# Reshaping a helical minibinder against a carboxypeptidase regulatory-like domain

Our target was a carboxypeptidase regulatory-like domain-containing protein from Pirellulaceae: MSHNRILALSPMLLVLVTGCWSSGGPTTYPVKGLVQYEGKPVEDATVTLIPKQSDGRSASGTTNAEGTFEVTTYISPSLQAPGAMPGEYDIVVSKIEVRELDPDLNPQEAQAAFQKLGPPKNLLPKKYRSPNTSGLSVTIENGSPEPLALDLAD

Our starting design was an 83-residue minibinder: DDEDEKIEKLIEMLAYLQAMQLVLKLMKKRLKKEMKGMSDEEAREDIKEMIKDLDKMEKEIKMLISMVHDALSEVAAEAKENQ

Computed backbone of the complex, before any changes:
């Protein structure tokens, strides 16, 4: 009797636990947040976590149309871990203009056209591109932090 | 500060690489949609070759992103050592 009640609940719980433990790679915790500039969500911005500790690893992600993001730790070209490792981080936020190209161009033609346009403009204040001036930080200890509220202003 | 300048340059490189990933993803999505509506087999093969080239570029960009993160982690470690 009691074994059947435990088994009925355990299949759902075991699947969730197995999924979490089988993700592989180093220990990381999901880091989520929202980027706003003057109260409006910022789409297609890059959020980068720069570790303050000497054995740390950087992480980054991009914002969607709602201005929300999740970060990824790039361990190697073939291994990415969702989230960020425990540690202290400075946060930088950058956004550059995206210049759409003719969809009929092949990759070589697209690369040449992109280079001809020159460097794209930065769309967020310069202070957010350096860890020393951004004023943004997060500490990750034994679990996911609360969602980050990155409220940018001039 | 030399470390601060290196970090800013690496952040700029990361932003460029991620913008390129977005452009390549959009280009590949448009090419696949265009190919789906085609009946001309020669035109379809041309588009398939373009998609293959985009896949190769995406792999190269992932490698560069990983290298930028390696460099960011190294510079951050170097700054800590110099405190």
């Amino acid at each position: 009797m009691s074994h059947n009640r435990i088994l009925a609940l355990s299949p759902m719980l075991l699947v969730l636990v197995t999924g979490c433990w089988s993700s592989g790679g180093p220990t990381t915790y999901p880091v989520k947040g929202l980027v706003q500039y003057e109260g409006k969500p910022v789409e297609d911005a890059t959020v980068t976590l720069i570790p303050k500790q000497s054995d740390g690893r950087s992480a980054s992600g991009t914002t969607n149309a709602e201005g929300t993001f999740e970060v990824t730790t790039y361990i190697s070209p073939s291994l990415q871990a969702p989230g960020a490792m425990p540690g202290e981080y400075d946060i930088v936020v950058s956004k550059i203009e995206v210049r759409e190209l003719d969809p009929d161009l092949n990759p070589q033609e697209a690369q040449a056209a992109f280079q001809k346009l020159g460097p794209p403009k930065n769309l967020l204040p310069k202070k957010y591109r350096s860890p020393n001036t951004s004023g943004l930080s997060v500490t990750i200890e034994n679990g996911s932090p609360e969602p980050l509220a990155l409220d940018l202003a001039d | 500060d030399d470390e601060d300048e290196k970090i800013e340059k690496l952040i700029e490189m990361l932003a460029y690489l991620q913008a390129m990933q977005l452009v390549l993803k959009l280009m590949k999505k448009r090419l696949k949609k265009e190919m789906k509506g085609m009946s001309d087999e020669e035109a379809r093969e041309d588009i398939k070759e373009m998609i293959k080239d985009l896949d190769k570029m995406e792999k190269e960009i992932k490698m560069l992103i990983s290298m930028v993160h390696d460099a960011l982690s190294e510079v951050a470690a170097e700054a800590k050592e110099n405190q």

The binder laid two helices across the target's strands and neighboring loops. Helix 1 crossed the target's T46, T48, I50 and V92, while helix 2 ran along R57 to S60 and Y74 to P77. Every structure and binding outcome here was predicted by computer, and none was measured.

Each trial began from the best design so far and was compared with it. Throughout, the changed residues belong to the binder, and the residues they touch belong to the target.

## The two helices on the target's strands

Trial 1 made I65→R and L72→S in helix 2, where I65 had rested on the target's Y74 and L72 on S58. The variant was predicted to bind far worse, and we kept the starting design. No reliable bound structure emerged. Replacing two hydrophobic side chains with polar ones may have undermined this face of the helix.

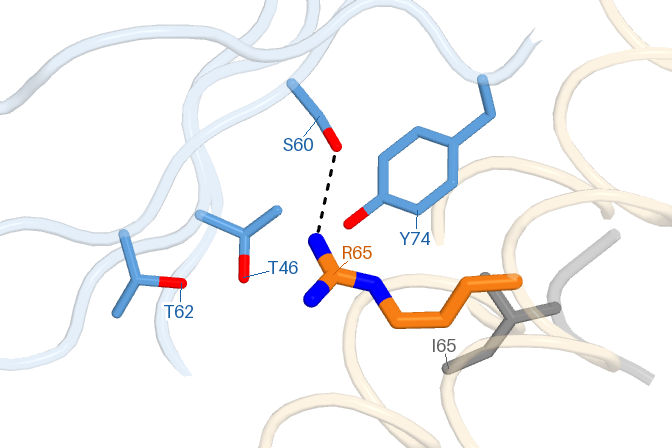
I65→R near target T46, S60, T62 and Y74, with the old side chain gray, the new one orange and target residues blue. In every panel, a dashed line is a polar contact in that particular model; the text follows the consensus of the predictions, so the two can differ.

Trial 2 paired S73→R with A77→S, further along helix 2. S73 had hydrogen-bonded to the backbone of S58, and A77 had leaned on S54. The pair was a predicted loss for binding and was dropped. R73 gave up that bond and sat against the target's R57, where like charges probably repelled, while S77 only grazed S54.

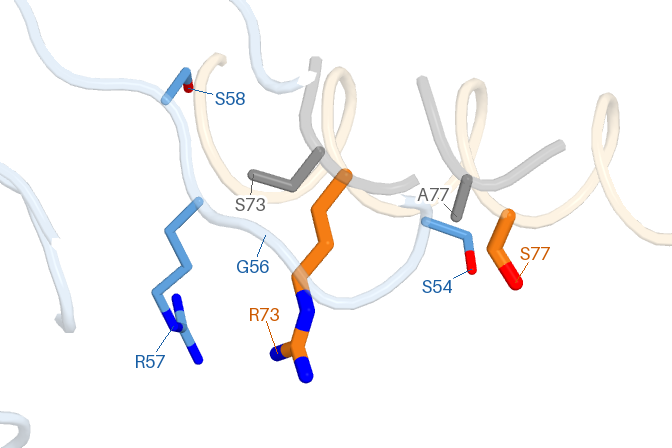
S73→R and A77→S with target S54, G56, R57 and S58.

Trial 3 combined I11→W and L14→H in helix 1 with A76→I in helix 2. I11 had covered T48, I50 and V92, L14 had covered T46 and T48, and A76 had brushed I50 and P51. When these were introduced, the modelled complex was weaker, so none stayed. The binder shifted: W11 lay on V92 and R129, H14 kept only T46, and I76 met P131. The extra bulk may have pushed helix 2 aside, since I65 lost Y74.

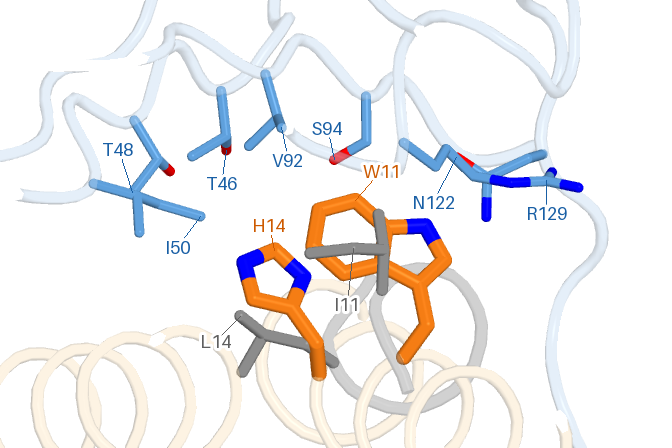
I11→W and L14→H with target T46, T48, I50, V92 and R129.

Trial 4 made K6→M in helix 1 and M57→K in helix 2. K6 had no lasting partner, and M57 had touched P107. The sequence containing them was predicted to bind about as tightly, and was not adopted. Neither new residue held the target, suggesting that the P107 contact mattered little.

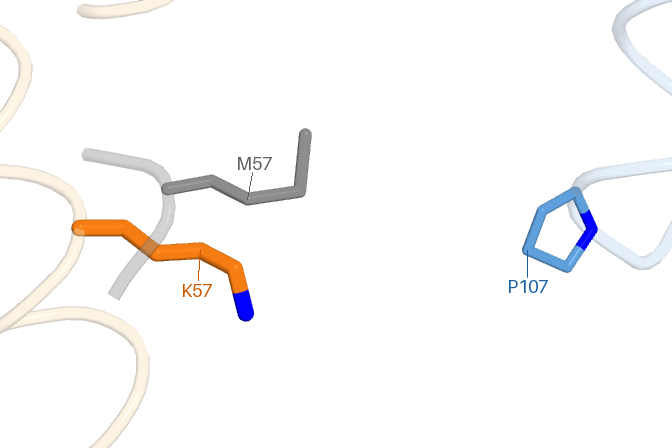
M57→K with target P107.

Trial 5 changed I11→L, over T48, I50 and V92, and L31→S, which had just reached P103 from helix 1. With these, the binder was expected to bind less avidly, and we set them aside. L11 kept only V92, S31 had no partner, and the binder's L14 and Q18 both lost T46. Helix 1 apparently sat less snugly.

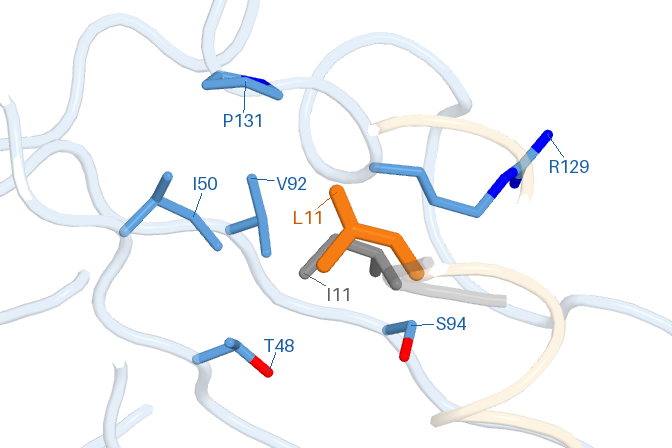
I11→L with target T48, I50 and V92.

Trial 6 brought L14→Y and M27→I to helix 1 and K80→Q to helix 2. L14 had lain on T46 and T48, while M27 had grazed L105 and A110, and K80 had grazed K52. The prediction was a looser binder, which we discarded. Y14 hydrogen-bonded to S60 but left T48, and the binder's I11 lost I50. I27 had no partner, and Q80 still grazed K52. Perhaps the new bond could not repay the lost packing.

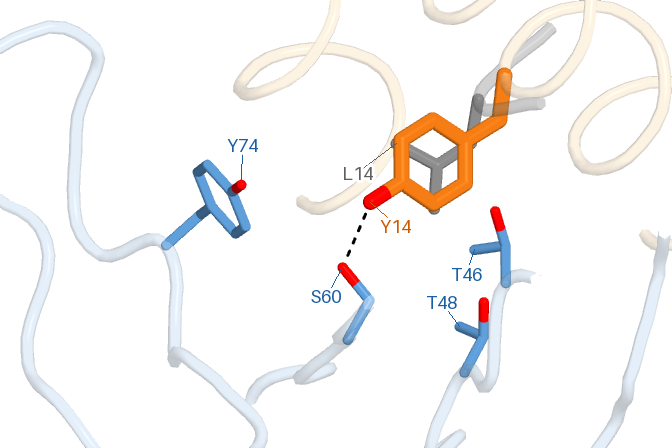
L14→Y with target T46, T48, S60 and Y74.

Trial 7 made Y16→F and L22→V in helix 1 and A77→E in helix 2. Y16 had contacted I96 and P120, L22 had brushed D44 and V98, and A77 had met S54. This variant was computed to bind worse and went no further. F16 only skimmed I96, V22 met D44, and E77 kept S54. The binder's H69 and S73 both lost their bonds to the backbone of S58, a plausible cost.

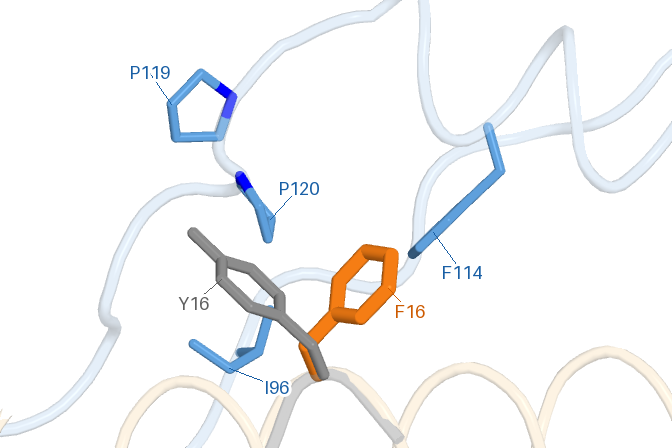
Y16→F with target I96, F114, P119 and P120.

## The Y74–P77 ridge and the S58 strand

Trial 8 made M50→R and S66→V in helix 2. M50 had hardly reached D104, and S66 had sat on S76 and P77. Together they were a predicted gain for binding and became the best design so far. R50 had no steady partner, but V66 spread across Y74, I75, S76 and P77, and the binder's K62 gained a hydrogen bond to Q80. Valine's methyl groups probably suited this largely nonpolar ridge, though the change was not tested alone.

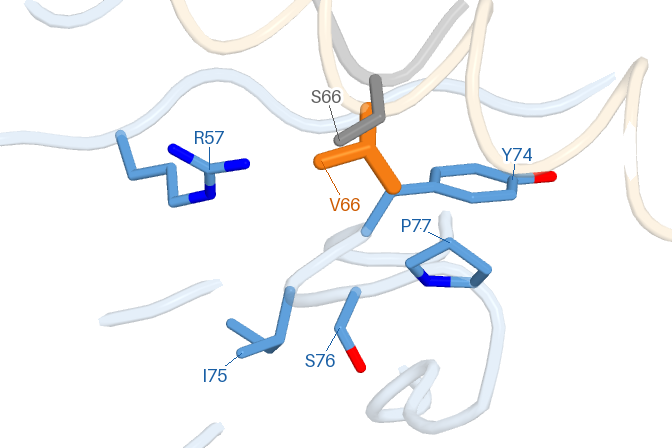
S66→V with target Y74, I75, S76 and P77.

Trial 9 combined I11→L with L72→E. I11 now rested on T48 and V92, and L72 lightly touched T48 and S58. With both introduced, the modelled complex was far weaker, so neither was kept. L11 met I50 and V92, and E72 hydrogen-bonded to S58. As in trial 1, a polar residue at 72 accompanied a large drop, hinting that the position needed a hydrophobic side chain despite its light contacts.

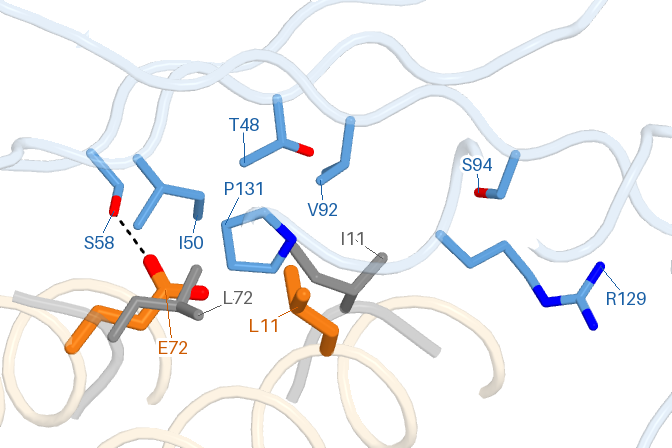
I11→L and L72→E with target T48, I50, S58 and V92.

Trial 10 made Y16→F, M63→E and S73→N. Y16 now lay on F114, M63 on P77, and S73 bonded to the backbone of S58. The resulting sequence had about the same predicted tightness and was not adopted. F16 met I96 and E63 kept P77. N73 kept the backbone bond, added another to S58 and touched R57, so a modest polar side chain seemed able to do serine's job.

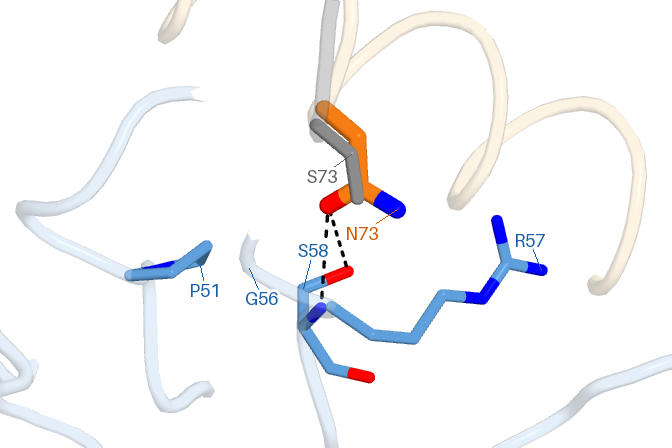
S73→N with target G56, R57 and S58.

Trial 11 made Y16→R, M63→R and H69→Y. Y16 and M63 had touched F114 and P77, while H69, in helix 2, had hydrogen-bonded to S58 and S60 and nestled against A59 and Y74. With these, the binder was expected to bind far less avidly, and all were dropped. No trustworthy complex was obtained. Tyrosine may have been too large for histidine's niche, although the arginines could also have contributed.

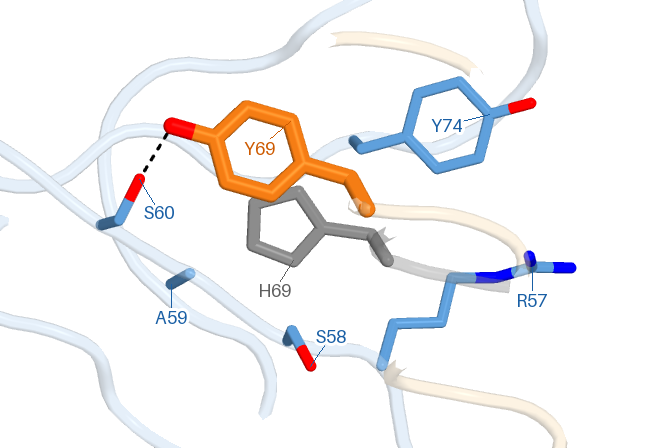
H69→Y with target S58, A59, S60 and Y74.

## Helix 1 and the flanking loops

Trial 12 paired I11→L, over T48 and V92, with Q18→I, where glutamine had bonded to S60 and touched T62. The model made this a looser binder, and we left it behind. L11 covered T48, I50 and V92, but I18 merely brushed T46. Isoleucine cannot hydrogen-bond through its side chain, a likely handicap among these target hydroxyls.

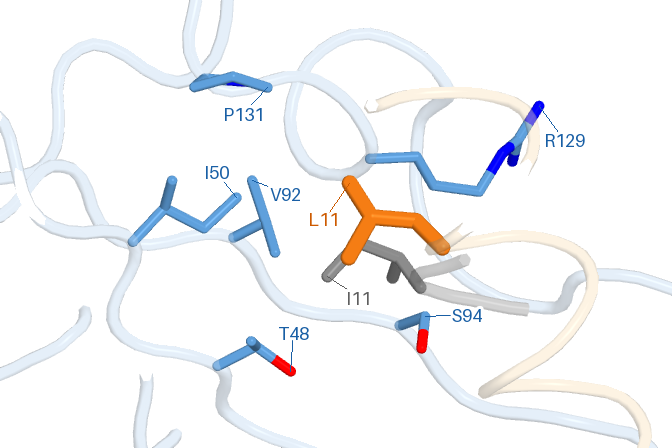
I11→L with target T48, I50 and V92.

Trial 13 made D4→E, I11→V and L26→R along helix 1. D4 had bonded to N132, I11 had covered T48 and V92, and L26 had been free. The variant was predicted to bind better, and all three were carried forward. The longer E4 bonded to both S130 and N132, V11 kept V92, and R26 formed salt bridges with D44 and E100. The added polar contacts were a plausible source of the gain.

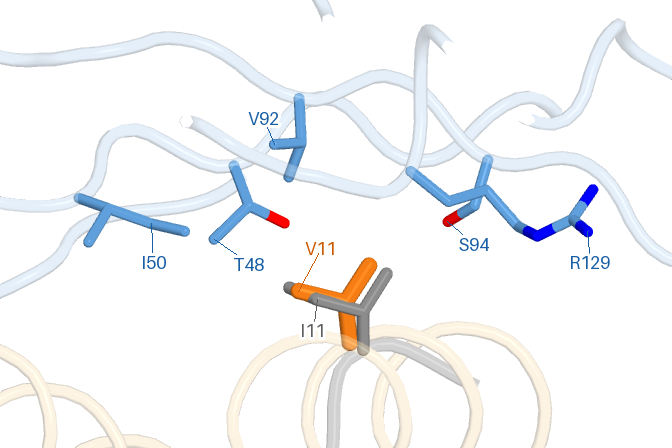
I11→V with target T48, I50 and V92.

Trial 14 made A15→Q, R26→K and S73→W. A15 had sat on I96, R26 had paired with D44 and E100, and S73 had bonded to S58. The set was a large predicted loss for binding and was rejected. Q15 bonded to S94 and left I96, K26 kept only D44, and W73 skimmed S54 to R57 without bonding to S58. Bulky side chains may have fitted poorly where small ones had sat close.

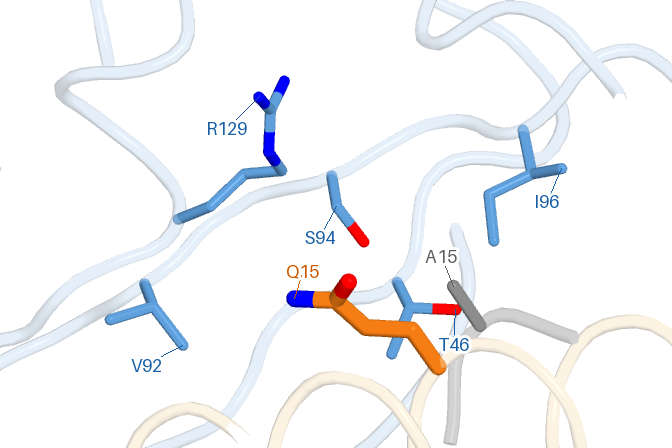
A15→Q with target S94 and I96.

## Helix 2 from the ridge to the K52–S54 loop

Trial 15 made R30→K, which had touched P103 from helix 1, and V66→D, which had covered Y74, S76 and P77. When they were introduced, the computed complex was weaker, and neither stayed. K30 had no partner and D66 kept only P77. This fitted the idea that the ridge preferred a nonpolar neighbor.

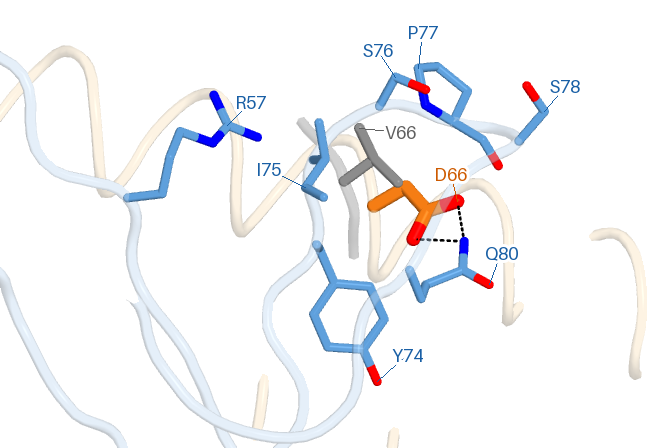
V66→D with target Y74, S76 and P77.

Trial 16 made M20→Q, previously without a steady partner in helix 1, and K80→A, which had grazed K52. This sequence was predicted to bind more tightly and became the best design so far. Q20 met F114 and A80 settled on Q53 and S54. The binder's E81 also reached S54, and its R50 paired with D104. Removing a long, positive side chain near K52 may have let the helix approach.

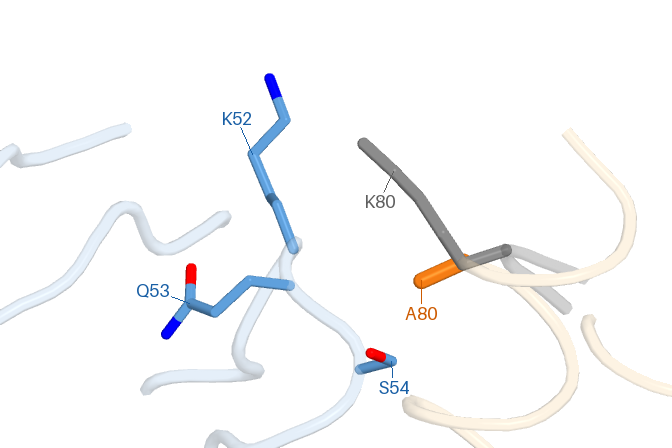
K80→A with target K52, Q53 and S54.

Trial 17 made R50→K and A77→L. R50 had paired with D104 and bonded to the backbone of P103, and A77 had touched S54. With these, the binder was expected to bind less avidly, so we dropped them. K50 kept only the salt bridge. L77 still met S54, but the binder's A80 lost Q53 and E81 lost S54, as though leucine propped the helix away.

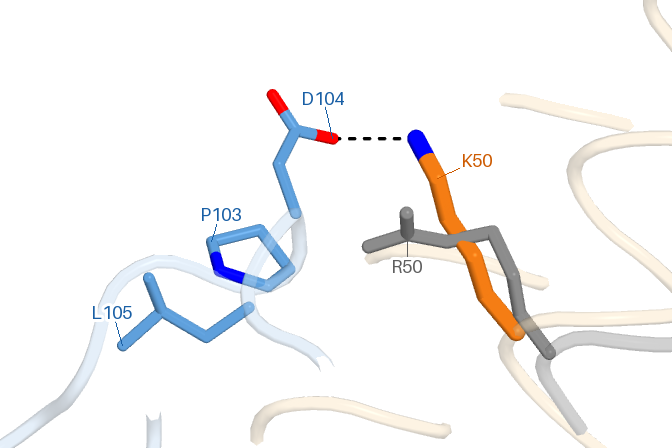
R50→K with target P103, D104 and L105.

Trial 18 made Q18→H and A19→S in helix 1 and K62→L in helix 2. Q18 had bonded to T46 and S60 and touched T62, A19 had brushed V98, and K62 had lain on Q80. The prediction was a tighter binder, and all three went forward. H18 kept S60 and T62 and reached Y74, L62 covered Y74, P77 and Q80, and S19 still brushed V98. Fuller packing around Y74 probably outweighed the bonds that the binder's R50 lost.

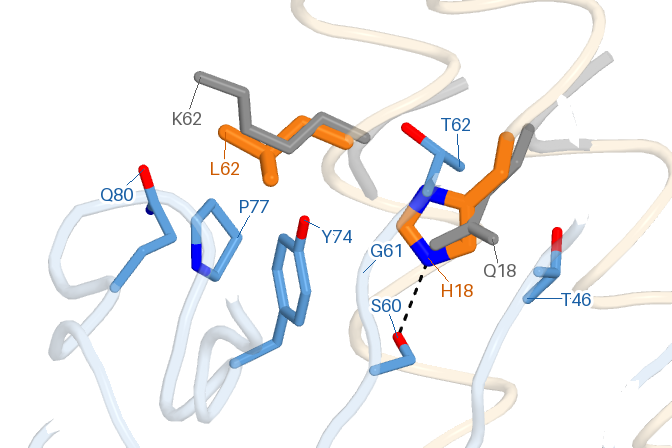
Q18→H and K62→L with target S60, T62, Y74, P77 and Q80.

Trial 19 made A15→L, A76→P and A77→G, where the alanines had touched I96, P51 and S54, respectively. The variant was predicted to bind worse and was not kept. L15 spread over S94, K95 and I96, but P76 and G77 made no steady contact, and the binder's S73 lost its bonds to S58. Proline and glycine both tend to destabilize helices and may have frayed this one.

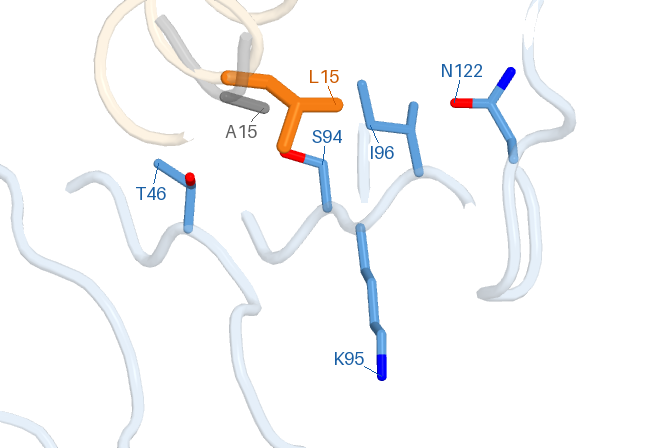
A15→L with target S94, K95 and I96.

## The whole interface

The best design overall came from trial 18, with a confidently modelled interface and far better predicted binding than the start: DDEEEKIEKLVEMLAYLHSQQLVLKRMKKRLKKEMKGMSDEEAREDIKERIKDLDKMEKEILMLIVMVHDALSEVAAEAAENQ

It carried D4→E, I11→V, Q18→H, A19→S, M20→Q, L26→R, M50→R, K62→L, S66→V and K80→A.

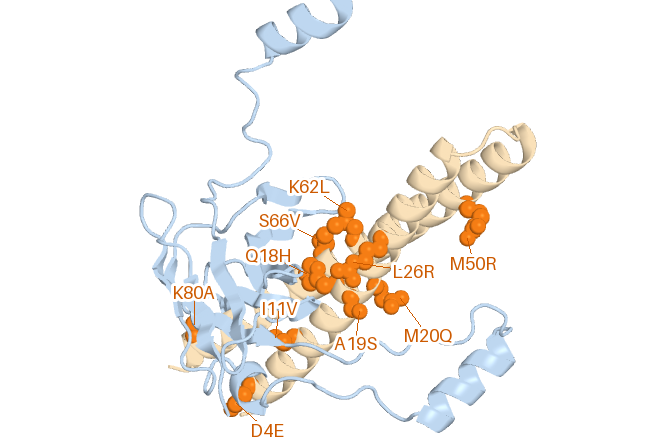
The final complex, with the target pale blue, the binder pale orange and side chains differing from the start as orange spheres.

Because changes always came in groups, the lessons for single positions remained inferences. At the center, the predictions favored hydrogen-bonding binder residues facing the target's S58 and S60: histidine at 69 and 18, and serine or asparagine at 73. Around them they favored aliphatic side chains, with L62, I65 and V66 on the Y74–P77 ridge, L72 on I50 and S58, and V11 and L14 on V92 and T48. They favored alanine where the helices came close, at 15, 76, 77 and 80. At the rim, the favored design placed E4 by the target's S130 and N132, and paired E8 with K126, R26 with D44 and D70 with R57.

The predictions argued against polar or charged replacements at 65, 66 and 72, rings at 11 and 14, bulk at 15, 69, 73 and 77, a positive charge beside the target's R57, and helix breakers near the end of helix 2.